Interviewer: How does a nanobody grip a surface that mixes greasy side chains with an acidic group and exposed backbone? The target is a dienelactone hydrolase domain-containing protein from Agaricomycetes.

Target: MSACKDCFKGVRHEGTPEGKWEKIAGVDCYISTPSGAYAKEKVLLLLADAFGPVLPNNQLLADDFARNGFKVVAPDYFAGEAVPDEIMNDPERVAKFDIPAWCAKNGNGARRPLIHAVIDALKAEGVTDFGATGYCFGGWYTFDLASDRLIKAASVSHPSFLKSPEDLEKYANNAIAPLLINSCEVDDQFPLAAQAQADAILGNGKFAPGYKRTYWEGCVHGFAVRGDMSDPKVKAGKEGAFEATVQWMKEHL

Starting nanobody: EVQLVESGGGVVQPGGSLRLSCAASGFTIEYYSLYWYRQAAGIERELIASISPAGITDYVDSVKGRFTISRDNSENTMYLQMNSLRAEDTGLYYCASKPFFRSTRDEKYFYWGQGTLVTVSS

In silico complex, binder last:
């Protein structure tokens, strides 16, 4: 006997990815589909960090959202050129990685056309309602999609490249998607001052569609995707950001 | 080879100003977070200012309003403008950098300069 069909299922910290790769509009997409009934007209876009949906951590996140009833599409908007994970812990390899060339190809909105092509193709297949959950680099694209009114619900975690206050004001003026921001104590990409500006611009009912920010002490940039799970604050941050995002999308998508 | 080279340190009277520079070679700073750290004698090195690739700055309370961090990507250089200097600002000043995608606090993954000495004496 099922105890609760719609009970929240938490984020996993390890496991084997369960989704499938498909090309949508020529873009490789990691797709996680709920095992039971779900709203076929709705898609949750997972807009990955710089390591892309090829990173198993991002695949497990997509699978865990699908366990909560969301059809998840995680486009590889880096077109096979995400930052290789193996260089993270090797300063010599990082020094040899041509970051300027990578950013010329992948930064400053350069991959917007690929994300839009995936959305358009999904619309042609009958999808009418999009949400987006963006991590680091994907947080910028989540803001971009929301400002163009292409998504109905938005969540960002430790977002990168957002200008403060400018991009927060742009969101407030142009977007209709309720916004969740998952933030943390140590994040030079979205520091405490930018977090305070987000609250001042979007909070306290100033942004009518809805705004919420979580804050995770003891966490650093990237905390919603991975970290040292033996540290209780890091574990709480990853689990808390995921839970908040699931609840946000259940409420607004 | 990746290098960060600080310059602009020196001896200055209390209330005076200095401008520190951090020139990068072997990489371009455009997509890096950049930092200034300070180390006073007998004390662990402390983060005092940061600037993100998007230009978002942050400061420790002791320097807010007196120090300004900035970046000039075309010159591949970061700056620290230090005004209203105090005796407690004396120390070695280090620049550091981290690629935007690195999420760790672990400073062993940063690139570091050699340091430039600032002495504020009456």
């Amino acid at each position: 006997m099922s105890a609760c069909k719609d009970c929240f299922k938490g984020v996993r910290h390890e496991g084997t990815p369960e989704g499938k790769w498909e090309k949508i509009a020529g873009v490789d997409c990691y797709i996680s589909t709920p095992s039971g009934a779900y709203a076929k007209e709705k898609v949750l876009l997972l807009l990955a960090d710089a390591f892309g949906p090829v990173l198993p951590n991002n695949q497990l996140l997509a699978d865990d959202f699908a366990r909560n009833g969301f059809k998840v599409v995680a486009p590889d908007y880096f077109a096979g050129e995400a930052v290789p994970d193996e260089i993270m812990n090797d300063p010599e390899r990082v020094a040899k990685f041509d970051i300027p060339a990578w950013c010329a190809k992948n930064g400053n909105g350069a991959r917007r056309p690929l994300i839009h092509a995936v959305i358009d193709a999904l619309k042609a297949e009958g999808v009418t309602d999009f949400g987006a959950t963006g991590y680091c680099f994907g947080g910028w694209y989540t803001f971009d999609l929301a400002s163009d009114r292409l998504i109905k619900a938005a969540s960002v975690s430790h977002p990168s490249f957002l200008k403060s206050p400018e991009d927060l004001e742009k969101y407030a003026n142009n977007a209709i998607a309720p916004l969740l921001i998952n933030s943390c104590e140590v994040d030079d990409q979205f520091p405490l001052a930018a977090q305070a500006q987000a609250d001042a611009i979007l909070g306290n009912g100033k942004f009518a569609p809805g705004y919420k920010r979580t804050y995770w002490e003891g966490c650093v940039h990237g905390f919603a995707v991975r970290g040292d799970m033996s540290d209780p604050k890091v574990k709480a941050g990853k689990e808390g950001a995921f839970e908040a995002t699931v609840q946000w999308m259940k409420e607004h998508l | 080879e990746v290098q960060l080279v600080e310059s602009g340190g020196g001896v200055v009277q209390p209330g005076g100003s200095l401008r520190l520079s951090c020139a990068a070679s072997g990489f371009t700073i455009e997509y890096y977070s950049l930092y200034w750290y300070r180390q006073a004698a007998g004390i662990e090195r402390e983060l005092i200012a940061s600037i993100s690739p998007a230009g978002i700055t942050d400061y420790v309370d002791s320097v807010k309003g007196r120090f300004t961090i900035s970046r000039d990507n075309s010159e591949n250089t970061m700056y620290l403008q230090m005004n209203s200097l105090r005796a407690e600002d004396t120390g070695l000043y280090y620049c550091a950098s981290k690629p935007f995608f690195r999420s760790t606090r672990d400073e062993k993954y940063f690139y570091w300069g050699q340091g430039t000495l600032v002495t504020v004496s009456s």

Designer: It has to match each patch with suitable chemistry. The structures and outcomes here all come from computation rather than measurement. Every mutation is in the nanobody, numbered sequentially along its chain, and each step is compared with the current lead.

Interviewer: What does isoleucine in place of Tyr31 do in CDR1, the first binding loop?

Designer: It is predicted to impair binding severely. The tyrosine rests against target Cys103 and Phe161 and hydrogen-bonds to Asn108. Isoleucine has neither ring nor hydroxyl, which may be why the variant has no reliable modelled position.

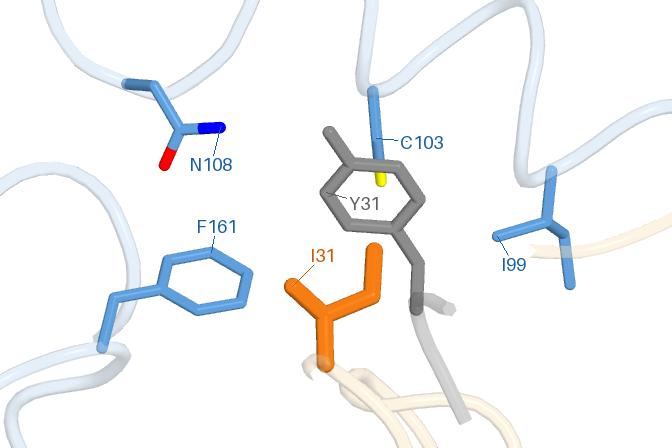
Isoleucine (orange) in place of Tyr31 (gray), with target Cys103, Asn108 and Phe161 in blue. Only one of the repeated predictions is pictured each time, with dashes for its possible hydrogen bonds; the description keeps to bonds found in a majority of the models.

Interviewer: And glycine in place of Ser103, in CDR3?

Designer: That is expected to hurt. Serine touches target His221, while the glycine variant's placement is uncertain. Removing the side chain may also loosen the loop.

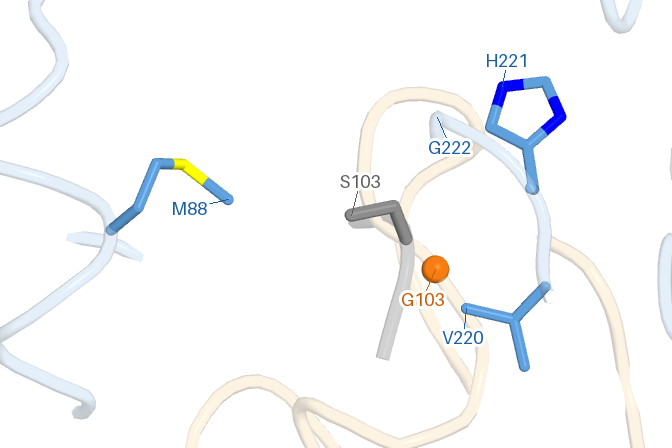
Glycine in place of Ser103, with target Met88, Val220 and His221.

Interviewer: What about leucine in place of Tyr32, in CDR1?

Designer: It is predicted to be very harmful. Tyrosine lies against target Ile99, and no convincing complex emerges with leucine. Hydrophobicity alone seems insufficient here.

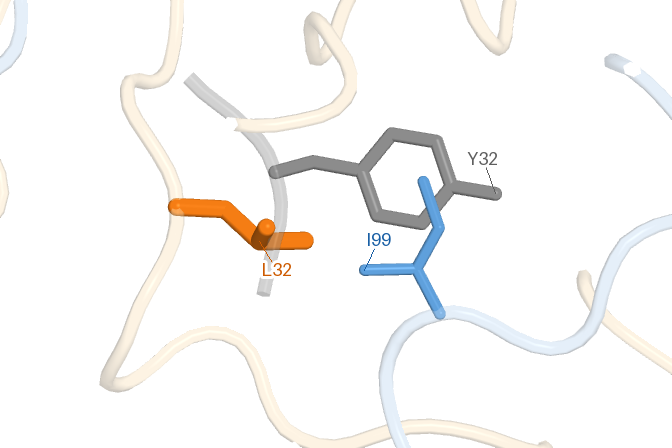
Leucine in place of Tyr32, with target Ile99.

Interviewer: Threonine in place of Arg105, in CDR3?

Designer: This is expected to hurt badly. Arginine contacts target Val220, and threonine may lack the necessary reach or charge, though its complex is too uncertain to tell.

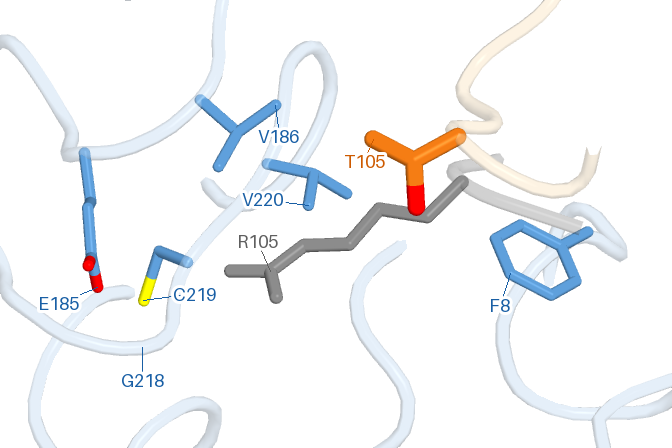
Threonine in place of Arg105, with target Glu185, Val186 and Val220.

Interviewer: How does valine in place of Phe100 fare in that loop?

Designer: It is predicted to impair binding greatly. The ring nestles among target Ala50, Trp102, Phe137 and Phe161. Valine probably cannot fill that largely aromatic pocket, and the variant cannot be placed reliably.

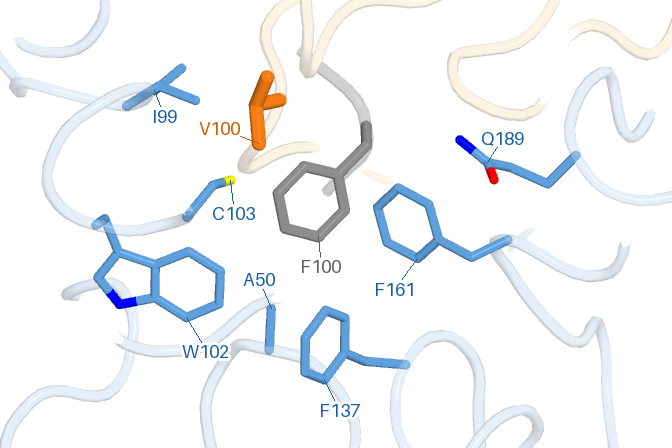
Valine in place of Phe100, laid onto the earlier design's pose, with target Ala50, Trp102, Phe137 and Phe161.

Interviewer: And leucine in place of nearby Arg102?

Designer: That is predicted to improve binding, and it becomes the current lead. Leucine gives up arginine's hydrogen bond to the backbone of target Met88 but still touches that residue, while binder Tyr109 gains a bond to the backbone of target Asn89. A nonpolar side chain plausibly suits the methionine better than a charged one.

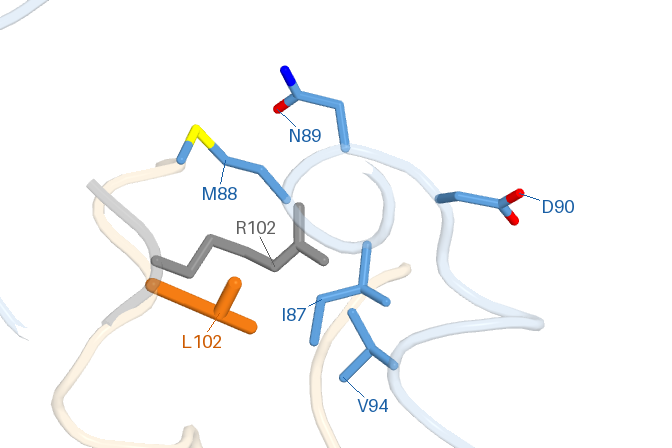
Leucine in place of Arg102, with target Met88, Asn89 and Val94.

Interviewer: What happens with arginine in place of Ser33, in CDR1?

Designer: It is expected to hurt severely. Serine hydrogen-bonds to target Asp188. Arginine offers a complementary charge, yet yields no dependable complex, perhaps because it is too bulky.

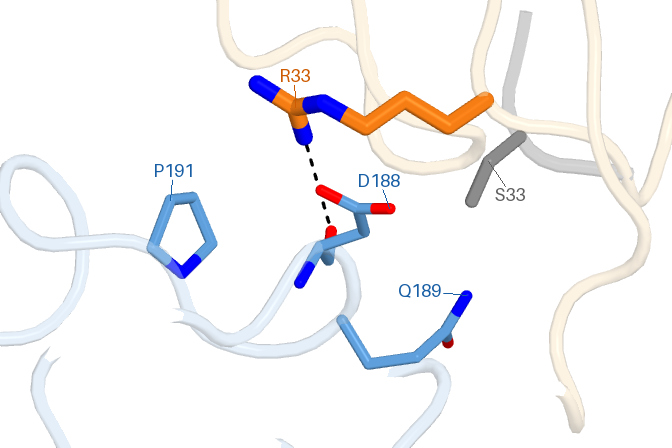
Arginine in place of Ser33, with target Asp188, Gln189 and Pro191.

Interviewer: Glutamate in place of Pro99, in CDR3?

Designer: This mutation is predicted to be very harmful. Proline sits against target Ile99, whereas glutamate leaves the binding geometry unresolved. Losing rigidity and bringing charge to a greasy patch could both contribute.

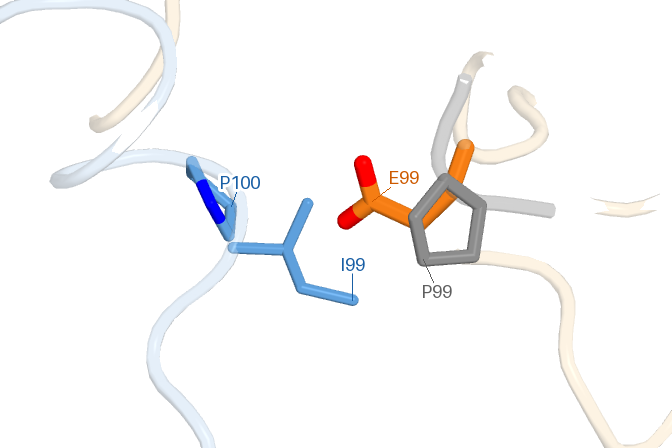
Glutamate in place of Pro99, with target Ile99 and Pro100.

Interviewer: What about methionine in place of Tyr32, together with leucine in place of Ile56 in CDR2?

Designer: The pair is predicted to be harmless, with no clear gain, so the current lead stays. Methionine keeps the contact with target Ile99. Leucine still touches target Ser164 and Pro191, trading Ala194 for Lys163. Elsewhere, binder Tyr111 gains contact with target Ala95 as binder Tyr109 loses target Asn89. The contacts don't explain why position 32 accepts methionine here but not leucine earlier.

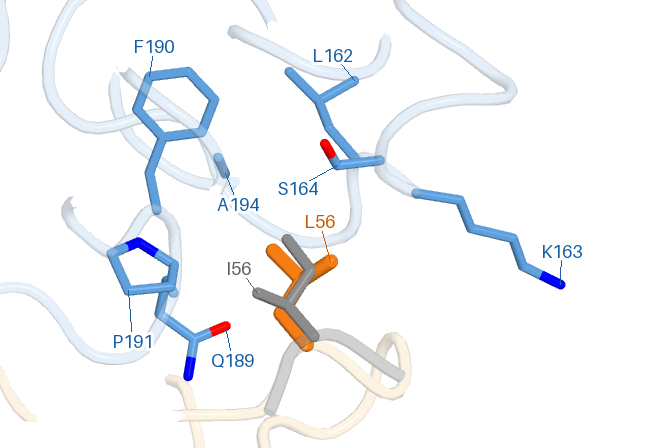
Leucine in place of Ile56, with target Lys163, Ser164, Pro191 and Ala194.

Interviewer: And alanine in place of Lys98, in CDR3?

Designer: Predicted binding is about unchanged, and the lysine stays. Its salt bridge to target Asp188 disappears, as does binder Ser33's bond to that residue, and alanine makes no lasting contact. New interactions may compensate: binder Ser103 bonds to target Gln189, and binder Thr104 meets target Val220 and His221.

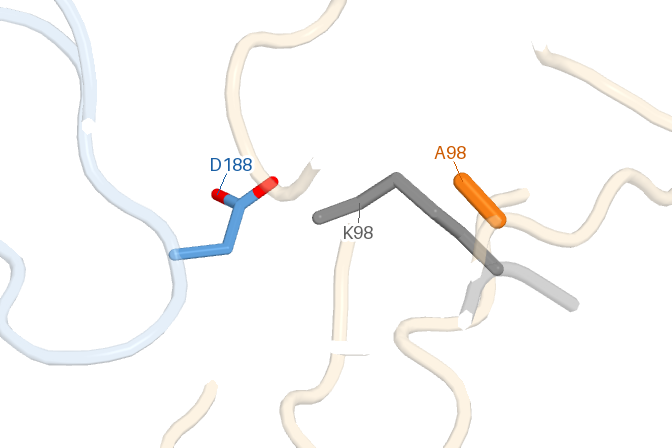
Alanine in place of Lys98, with target Asp188.

Interviewer: What does asparagine in place of Ile56 do?

Designer: It is expected to help, and it is carried forward. Isoleucine simply leans on target Ser164, Pro191 and Ala194. Asparagine keeps the Pro191 contact and hydrogen-bonds to the target backbone at Leu162, Ser164 and Gln189. Its amide both donates and accepts hydrogen bonds, which probably suits these loops.

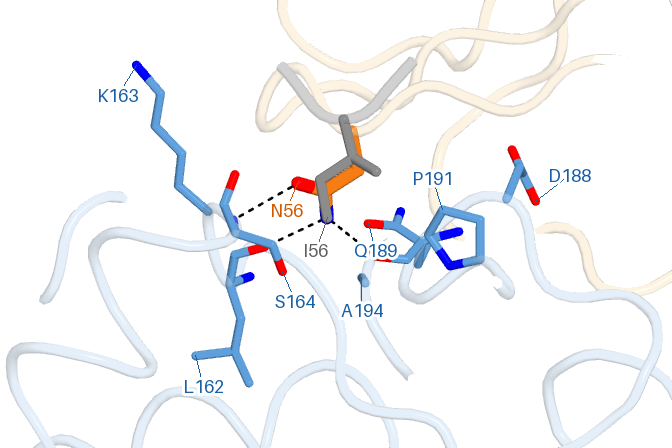
Asparagine in place of Ile56, with target Leu162, Ser164, Gln189 and Pro191.

Interviewer: How about isoleucine in place of Tyr32, with tyrosine in place of Phe101 in CDR3?

Designer: Together they are predicted to impair binding sharply. Both original rings touch target Ile99, and the phenylalanine also meets target Val83, Met88, Val94 and Phe97. The variant has no trustworthy placement. Burying a hydroxyl could be costly, as could losing the ring at 32, but this step cannot separate them.

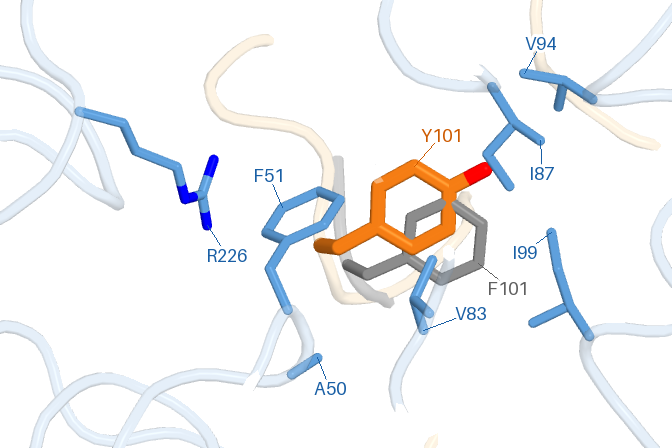
Tyrosine in place of Phe101, with target Val83, Val94 and Ile99.

Interviewer: And threonine in place of Ser33, with serine in place of Asp58 in CDR2?

Designer: The combination is predicted to be helpful, and both join the current lead. Threonine rests against target Asp188, where serine made a hydrogen bond. At 58, aspartate's contact with target Pro191 dwindles to a graze. Snugger packing or less negative charge near the target's aspartate might explain the gain, but neither mutation can take the credit alone.

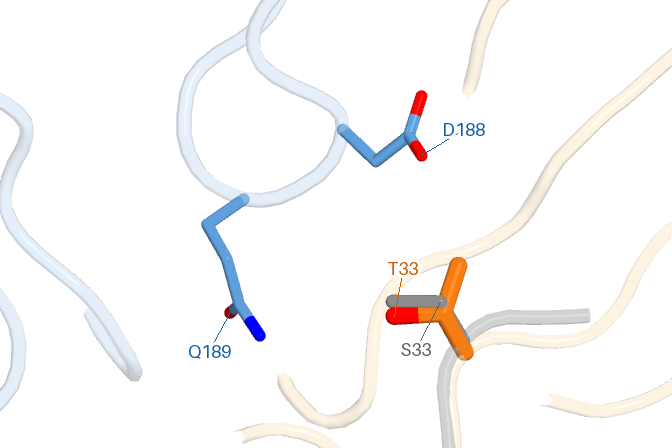
Threonine in place of Ser33, with target Asp188 and Gln189.

Interviewer: What about isoleucine in place of Asn56 in this background?

Designer: The reversal is expected to hurt greatly, so asparagine stays. Isoleucine again touches target Ser164, Pro191 and Ala194, but the backbone hydrogen bonds vanish, as does one from binder Phe100's backbone to target Gln189. That supports a role for the polar network.

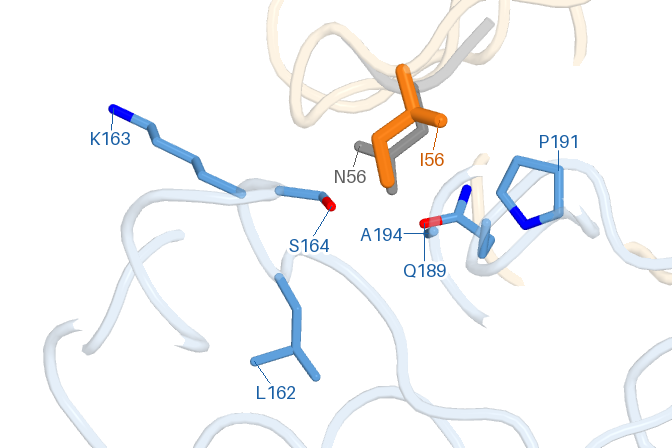
Isoleucine in place of Asn56, with target Leu162, Ser164, Gln189 and Pro191.

Interviewer: And isoleucine in place of both Tyr32 and Leu102?

Designer: That is predicted to impair binding, and neither is kept. Position 32 still touches target Ile99, and 102 still touches target Met88 and Val94. Binder Tyr31 loses target Ile99 and binder Phe100 loses its bond to target Gln189, although binder Glu30 gains one to target Asn108. Branching close to the backbone may shift the loops, but either mutation could be responsible.

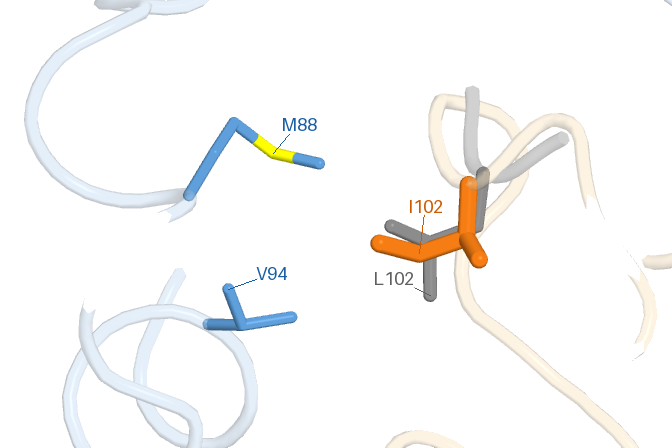
Isoleucine in place of Leu102, with target Met88 and Val94.

Interviewer: Which design comes out best overall?

Designer: The one with threonine in place of Ser33, asparagine in place of Ile56, serine in place of Asp58 and leucine in place of Arg102. It is predicted to bind far better than the start, with a confidently modelled interface.

Final nanobody: EVQLVESGGGVVQPGGSLRLSCAASGFTIEYYTLYWYRQAAGIERELIASISPAGNTSYVDSVKGRFTISRDNSENTMYLQMNSLRAEDTGLYYCASKPFFLSTRDEKYFYWGQGTLVTVSS

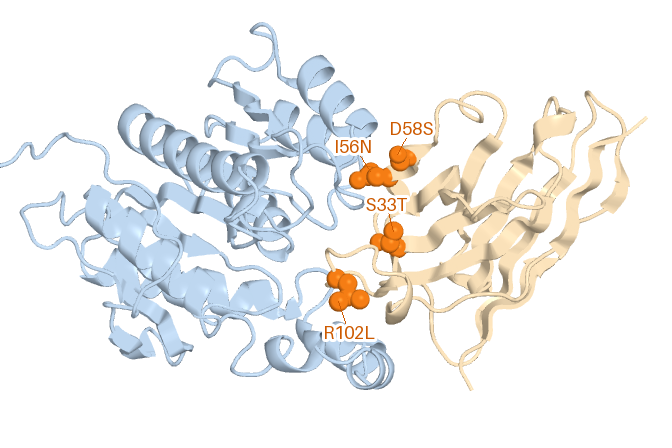
The whole final complex, with the target pale blue, the binder pale orange and side chains that differ from the start as orange spheres.

Interviewer: So what does this target want from a binder?

Designer: The predictions favor a nonpolar CDR3 stretch, with Pro99, Phe100, Phe101 and Leu102 covering the target's aromatic pocket and its patch around Met88 and Ile99. On the binder, Tyr31, Tyr32, Ser103 and Arg105 support that core, though methionine appears tolerable at 32.

For the polar region, they favor asparagine at 56 to bond with the target backbone, and threonine at 33 paired with serine at 58. Target Asp188 takes a hydrogen bond from binder Tyr35 and salt bridges from binder Arg105 and Lys98, although the lysine seems dispensable. The predictions argue against swapping the rings at 31 or 100 for smaller branched side chains, putting leucine at 32, trimming 103 or 105, or introducing arginine at 33 or glutamate at 99.